Interviewer: The target is an acylphosphatase from Glossina, and the starting design is a minibinder of 94 residues.

The target sequence is: MGTRQLYACDFEVFGKVQRVFFRKYTANKAKDLGLHGWCKNTSEGSVKGQMEGTQQELNEMKYWLQHRGSPKSRIDGVNFSDMIPTNMYTLKSFEIRK

The starting binder is: SEEGFEIFLSEALKLLSRGSLAELVKNFEENPEAVKDIVEEAARKLGLPEKEVFEGMETLAYYLLFLEEEQGRKPTPEEIREVAREAYEDLVNN

Co-folded model of the target and the binder:
Amino acid sequence: MGTRQLYACDFEVFGKVQRVFFRKYTANKAKDLGLHGWCKNTSEGSVKGQMEGTQQELNEMKYWLQHRGSPKSRIDGVNFSDMIPTNMYTLKSFEIRK
Amino acid sequence: SEEGFEIFLSEALKLLSRGSLAELVKNFEENPEAVKDIVEEAARKLGLPEKEVFEGMETLAYYLLFLEEEQGRKPTPEEIREVAREAYEDLVNN
Repeated sequence: MGTRQLYACDFEVFGKVQRVFFRKYTANKAKDLGLHGWCKNTSEGSVKGQMEGTQQELNEMKYWLQHRGSPKSRIDGVNFSDMIPTNMYTLKSFEIRK
Repeated sequence: SEEGFEIFLSEALKLLSRGSLAELVKNFEENPEAVKDIVEEAARKLGLPEKEVFEGMETLAYYLLFLEEEQGRKPTPEEIREVAREAYEDLVNN
């Protein structure tokens, strides 16, 4: 049965995270976890986005964003917003934005 | 440009034809001389620095290997083309 509370969380990842397919690996991992959202490169060299899922799914993704990333990436830091309860997904899937 | 993308893809396909994706990734990591001829030719045809072309093709190879391992099968020609386009676009767009 279990409780299915969804949350939304913003993130921004700093380091060598552009031109290393970080967004593609992020999207693949997010889809594996069942997360909805988006990510994009910023003009400052970071990757930012939003993700929606259960607390456990988001915690798994936070760990991945903090400690794994794409093979050629170097993660120097990650900012996360508070996890905000939500009643429904606002996006259809996890998208890479340009 | 579309012409540039087709050049990049053509040279990348030569690398992909030489062996497994795991071997290609290992060459990028440990034996770059094994890919140097194709990287140099691609860089010459594209008018781009060899280091950037090397990194773009390395990123392409890593992601294709990742797909192969996740899906339990070789990437399709269409999947290769799509990933190559994204790698090329990253290479030429800053």

How does the binder sit on the target?

Designer: It uses mainly its fourth and fifth helices. On helix 4, Thr59, Tyr62, Tyr63 and Phe66 cover a patch formed by the target's Val20, Phe21, Lys24, Tyr25, Asn28, Pro71 and Lys72. Binder Glu58 makes a salt bridge with that Lys72, while binder Glu70 lies near a like charge, the target's Asp32.

From helix 5, Val83, Glu86 and Ala87 gather around target Phe21. The binder's Glu86, Glu89 and Asp90 pair with the target's Lys24, Lys98 and Arg23, respectively, and binder Asp90 and Asn94 hydrogen-bond to target Arg19. All the structures and outcomes here are computed, not measured.

Interviewer: Each round changes the template, meaning the best design so far. What happens with Glu52 to Tyr, on helix 4, where the glutamate just grazes target Arg19?

Designer: Computed binding goes down sharply, and the variant has no reliable placement on the target. So faint a contact doesn't explain so large a loss.

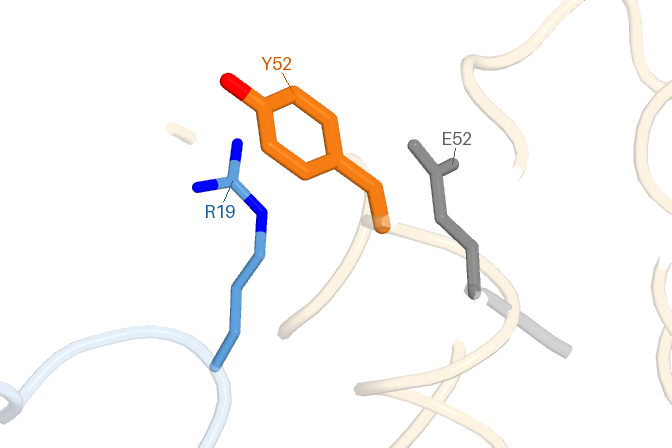
Binder Glu52 to Tyr beside target Arg19, with the old side chain in gray, the new one in orange and the target in blue. Each close-up shows one of several predicted models, with close polar atoms joined by dashes; some don't hold up in repeat predictions, and the text doesn't count them.

Interviewer: Binder Phe66 rests against Tyr25 and Asn28 on a target helix. What does Phe66 to Ala do?

Designer: Predicted affinity is far lower, with no convincing bound arrangement. Alanine leaves only a methyl group in place of the large aromatic side chain, which probably uncovers that part of the target helix.

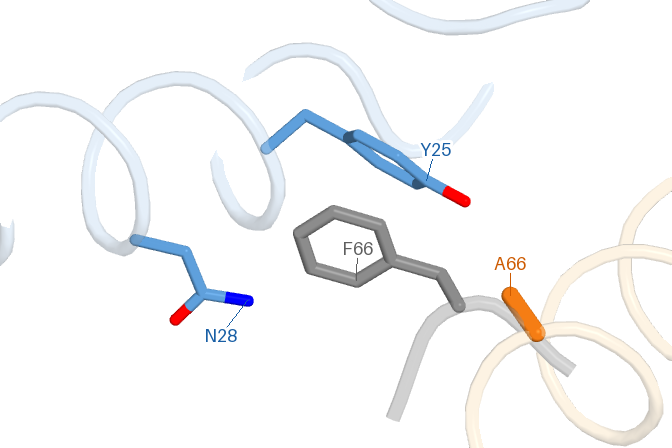
Binder Phe66 to Ala, with target Tyr25 and Asn28.

Interviewer: And Phe66 to Met, facing the same target residues?

Designer: The modelled interaction again gets much weaker, and the binder's position is uncertain. Methionine is hydrophobic and fairly large, but its flexible chain may be a poor stand-in for a flat, rigid ring.

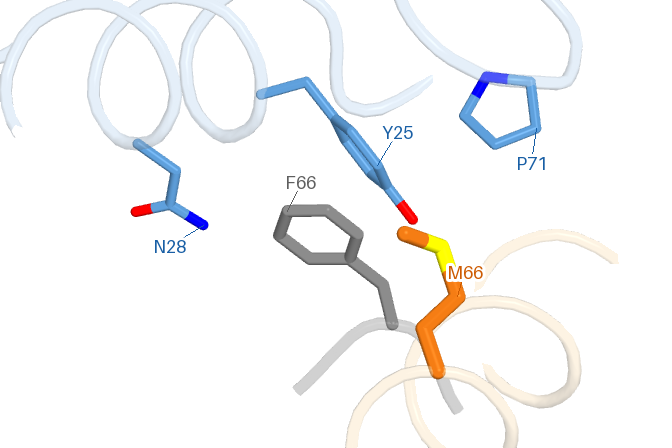
Binder Phe66 to Met, with target Tyr25, Asn28 and Pro71.

Interviewer: On helix 5, Ala87 lies against target Phe21. How does Ala87 to Phe fare?

Designer: Predicted binding is much weaker, and no clear pose emerges. The small alanine probably leaves room for the target's ring, which a bulky side chain would crowd out.

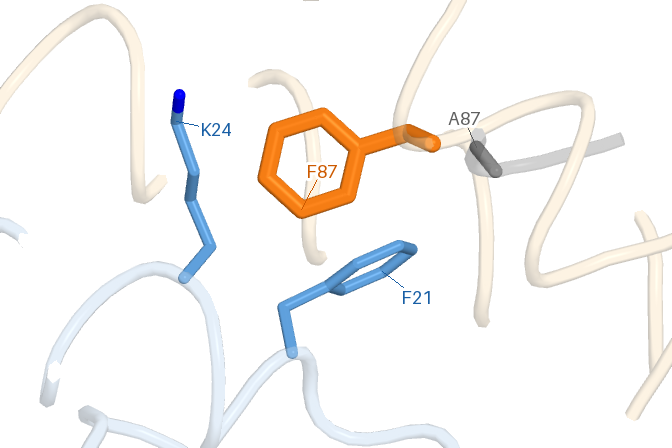
Binder Ala87 to Phe, near target Phe21 and Lys24.

Interviewer: Gly56, in the binder's helix 4, has no consistent contact with the target. What about Gly56 to Gln?

Designer: Computed binding goes up a great deal, and this variant becomes the template. The glutamine only brushes target Arg19, though binder Glu58 now packs against target Lys72 in addition to pairing with its charge. Glycine's flexible backbone tends to destabilize a helix, so glutamine may help by steadying the helix that carries much of the interface.

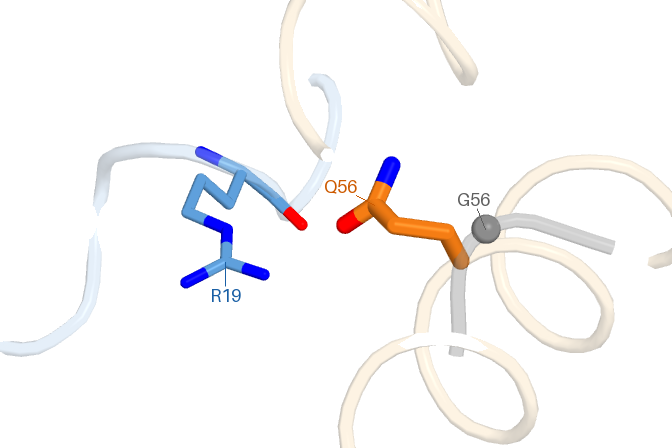
Binder Gly56 to Gln, beside target Arg19.

Interviewer: Suppose that glutamine, with its light touch on target Arg19, takes a charge: Gln56 to Glu.

Designer: Predicted affinity is lower, so Gln56 stays. The glutamate forms a salt bridge with target Arg19, but binder Asp90 loses its backbone hydrogen bond to that arginine, and binder Glu58 loses its packing on target Lys72. The new pairing seems to come at the expense of existing contacts.

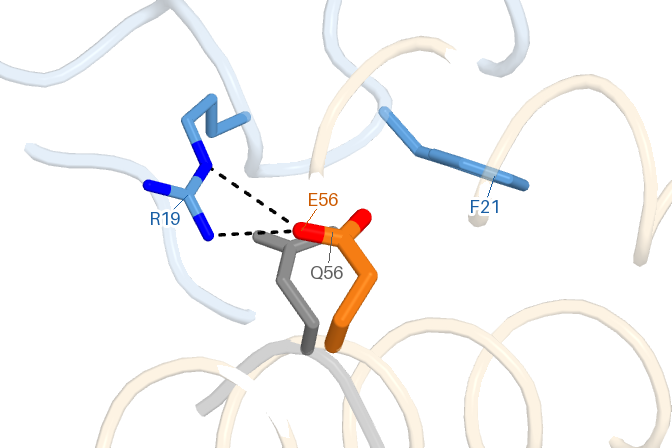
Binder Gln56 to Glu, with target Arg19 and Phe21.

Interviewer: What about Gln56 to His, next to the same arginine?

Designer: The modelled interaction gets weaker. Histidine hydrogen-bonds to target Arg19, and binder Glu86 gains a salt bridge with target Arg23, so the contacts don't account for the decline. Both replacements for Gln56 engage the arginine more directly, yet neither matches it.

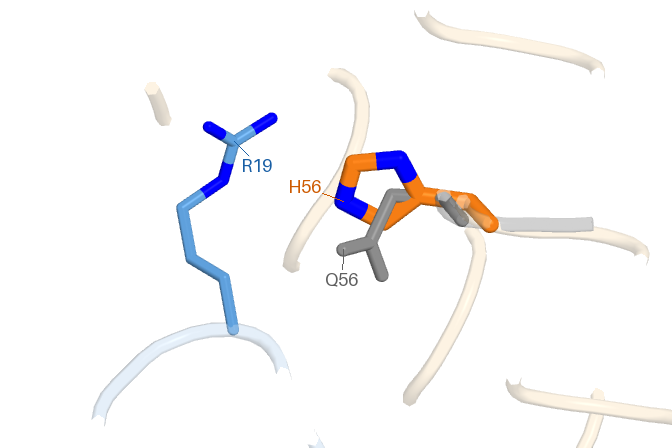
Binder Gln56 to His, beside target Arg19.

Interviewer: Back at the binder ring that lies on target Tyr25 and Asn28, what does Phe66 to Ile give?

Designer: A steep fall in computed binding, without a dependable pose. Isoleucine branches close to the backbone and probably cannot reproduce the ring's reach or its broad face.

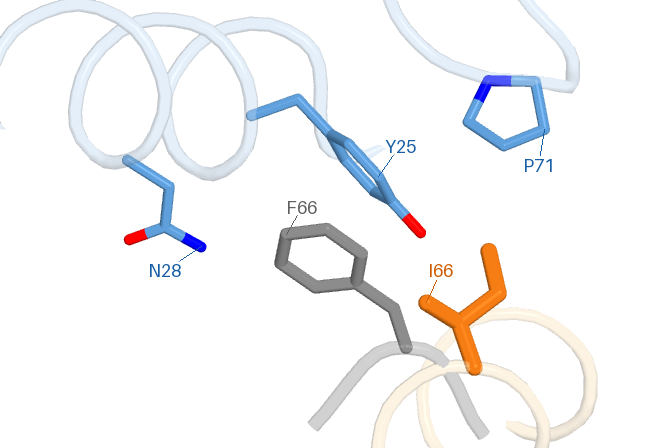
Binder Phe66 to Ile, with target Tyr25, Asn28 and Pro71.

Interviewer: And a polar side chain against that same pair, Phe66 to Gln?

Designer: Predicted binding is far weaker. The glutamine packs against target Tyr25 and hydrogen-bonds to it, but the contact with target Asn28 is gone. Elsewhere, binder Glu29 and Glu55 gain salt bridges with target Lys72 and Lys16, while binder Asp90 lets go of target Arg19. The new polar contacts apparently cannot make up for the ring.

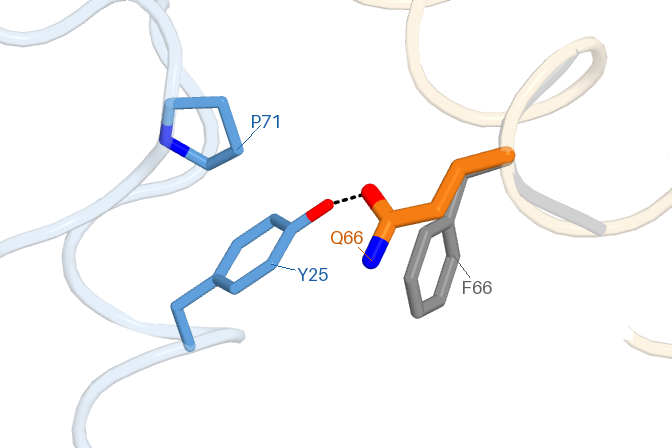
Binder Phe66 to Gln, with the old binder laid onto the new pose near target Tyr25 and Pro71.

Interviewer: Binder Glu58 packs against target Lys72 and forms a salt bridge with it. What follows from Glu58 to Arg?

Designer: Predicted affinity is about the same, and the template keeps Glu58. The arginine still packs against the lysine despite their like charges. Binder Glu29 picks up a salt bridge to that lysine, and binder Leu91 gains a backbone hydrogen bond with target Arg19, which may offset the lost pairing.

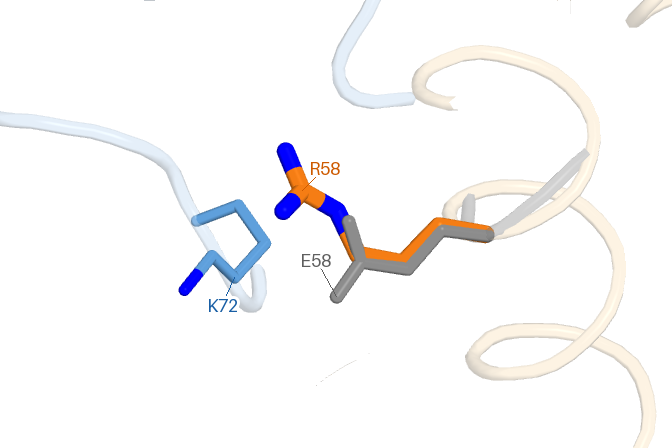
Binder Glu58 to Arg, beside target Lys72.

Interviewer: Tyr63, on helix 4, nestles among the target's Phe21, Lys24 and Tyr25. How does Tyr63 to Asp turn out?

Designer: Computed binding drops heavily, and the binder cannot be placed with confidence. Although a target lysine is nearby, the short, charged aspartate is probably ill suited to filling a space bordered by aromatic rings.

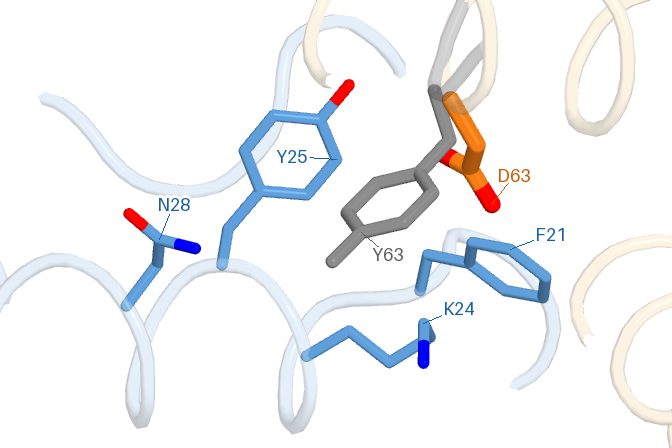
Binder Tyr63 to Asp, laid onto the template's pose, with target Phe21, Lys24, Tyr25 and Asn28.

Interviewer: Val83, on helix 5, touches target Phe21. What happens in the round with Val83 to Phe?

Designer: The modelled interaction gets much weaker. The new ring lies against target Lys24 and no longer meets Phe21. It may be too large for the space that valine occupies.

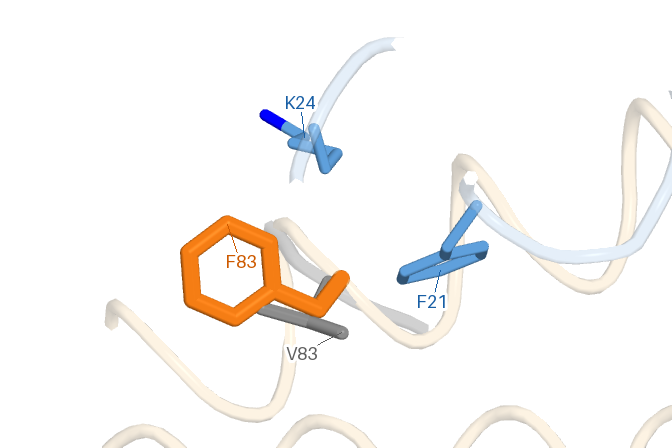
Binder Val83 to Phe, with target Phe21 and Lys24.

Interviewer: Further along that helix, Leu91 makes only glancing contact with target Arg19. What about Leu91 to Asp?

Designer: Predicted affinity is much lower. The binder shifts, the aspartate just skims target Arg23 and Asn41, and binder Thr59 comes off target Val20. The leucine may help hold the binder's own helices in position, a job that its slight contact with the target would not reveal.

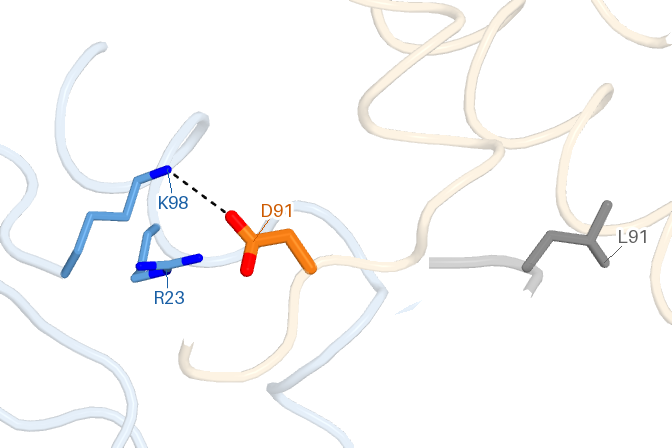
Binder Leu91 to Asp, with the old binder laid onto the new pose near target Arg23 and Lys98.

Interviewer: What does Tyr63 to Ala do, where the tyrosine meets target Phe21, Lys24 and Tyr25?

Designer: It leaves predicted binding far weaker, with no settled pose. Alanine is uncharged and favors helices, so this result and the aspartate one together point to the missing tyrosine side chain as the likely problem.

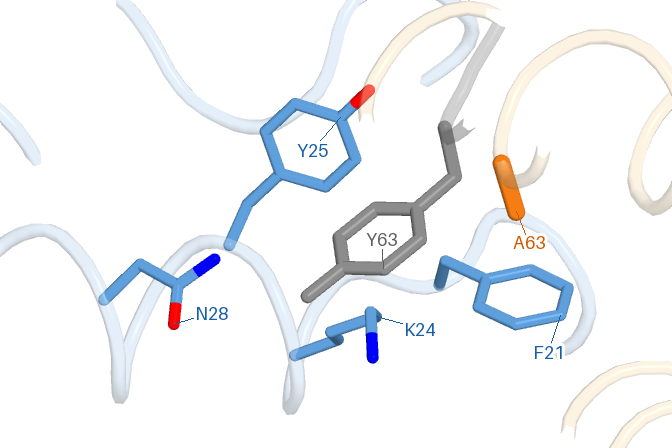
Binder Tyr63 to Ala, with target Phe21, Lys24, Tyr25 and Asn28.

Interviewer: Thr59, on helix 4, sits against Val20 and Phe21 in a target loop. How does Thr59 to Val compare?

Designer: The modelled interaction gets stronger, and Val59 joins Gln56 in the template. Valine keeps those contacts and also packs against target Lys72. It has nearly threonine's shape, with a methyl in place of the hydroxyl, which probably suits the nonpolar loop residues and the hydrocarbon stretch of the lysine.

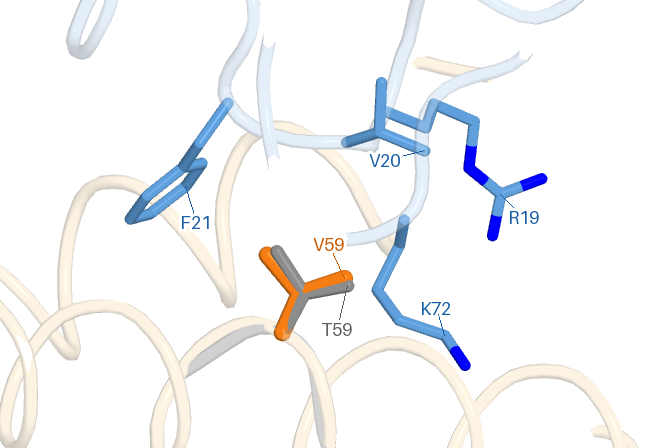
Binder Thr59 to Val, with target Arg19, Val20, Phe21 and Lys72.

Interviewer: Binder Val83 still rests on target Phe21. What comes of Val83 to Asn?

Designer: Predicted affinity is higher, so the template takes Asn83 too. The asparagine gives up the packing on Phe21 and hydrogen-bonds to target Lys24. Phenylalanine at this position also reaches the lysine, but a compact amide can accept a hydrogen bond from its charged tip, which may be the difference.

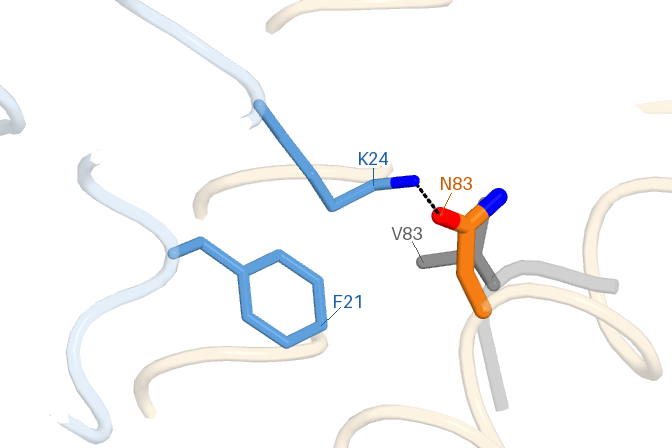
Binder Val83 to Asn, with target Phe21 and Lys24.

Interviewer: On this template, what about Ala87 to Tyr, where the alanine meets target Phe21?

Designer: Computed binding goes down steeply, and the bound arrangement is uncertain. As with phenylalanine here, the likely cause is too little room for a ring.

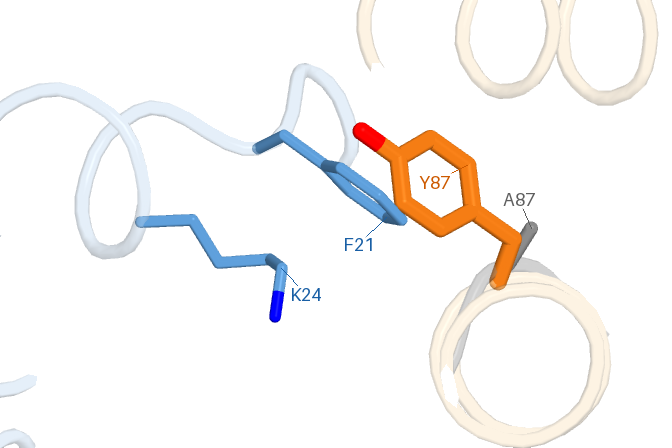
Binder Ala87 to Tyr, laid onto the template's pose, with target Phe21 and Lys24.

Interviewer: And Phe66 to Leu, at the contact with target Tyr25 and Asn28?

Designer: Predicted binding is much weaker, with no trustworthy pose. Leucine fares like methionine and isoleucine, suggesting that this site needs the shape of an aromatic ring as well as its hydrophobicity.

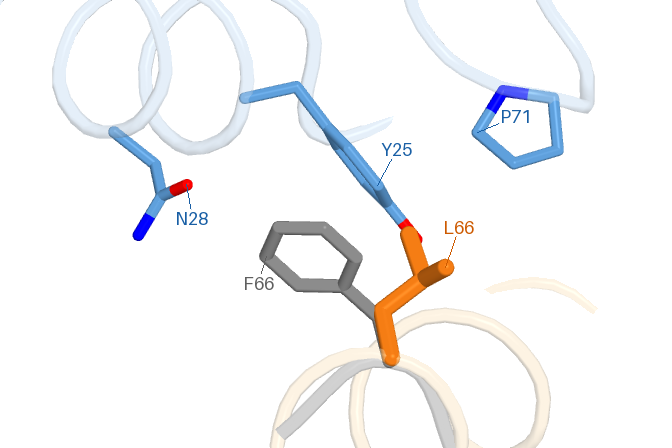
Binder Phe66 to Leu, laid onto the template's pose, with target Tyr25, Asn28 and Pro71.

Interviewer: Glu86, on helix 5, packs against target Phe21 and Lys24 and makes a salt bridge with the lysine. What does Glu86 to Asn do?

Designer: The modelled interaction gets far weaker. Asparagine scarcely reaches either residue, and the salt bridge is gone. Glutamate's length and charge probably both matter, though this substitution removes them together and cannot separate the two.

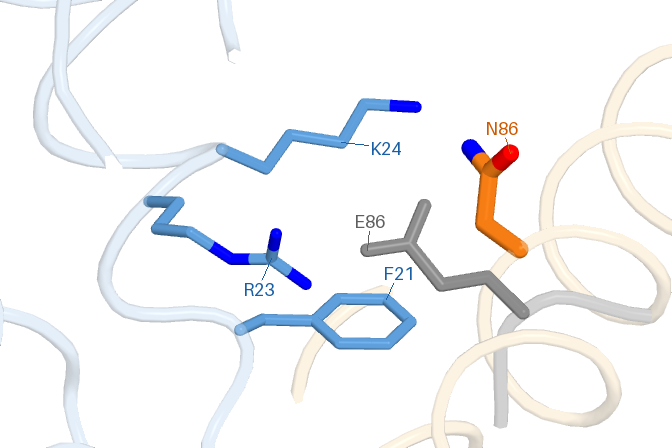
Binder Glu86 to Asn, with target Phe21, Arg23 and Lys24.

Interviewer: Which design comes out best overall?

Designer: The one carrying Gly56 to Gln, Thr59 to Val and Val83 to Asn. Its predicted affinity is far higher than the starting design's, and its interface is modelled with confidence.

Its sequence is: SEEGFEIFLSEALKLLSRGSLAELVKNFEENPEAVKDIVEEAARKLGLPEKEVFEQMEVLAYYLLFLEEEQGRKPTPEEIRENAREAYEDLVNN

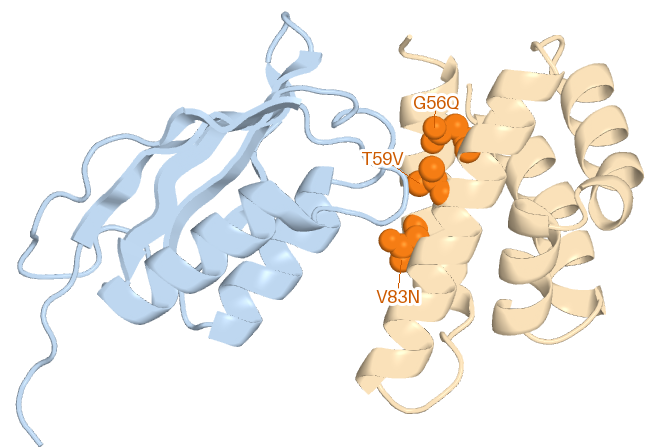
The whole final complex, with the target in pale blue, the binder in pale orange and the side chains that differ from the start as orange spheres.

Interviewer: So what does this target want from a binder?

Designer: The predictions favor close packing over the target's Val20, Phe21 and Tyr25, with polar partners for the basic residues around them. On binder helix 4, that means keeping the rings of Tyr63 and Phe66 and placing a nonpolar valine at 59. Binder Tyr62 also lies in this interface, though no substitution tests it. Position 56 does best with glutamine, perhaps because it supports the helix without pulling on target Arg19.

On binder helix 5, they favor a small alanine at 87 against target Phe21, along with Asn83 and Glu86 to meet target Lys24 through a hydrogen bond and a salt bridge. Binder Asp90 and Asn94, also untested, hold target Arg19. Binder position 58 is more forgiving, with glutamate and arginine faring about equally.

The changes to avoid are nonaromatic replacements at binder positions 63 and 66, bulky rings at 83 and 87, and a shorter, neutral side chain at 86. Residues that hardly meet the target need care as well, since tyrosine at 52 and aspartate at 91 each sharply lower computed binding. An added hydrogen bond or salt bridge is no guarantee of higher predicted affinity, so each has to be weighed with the rest of the interface.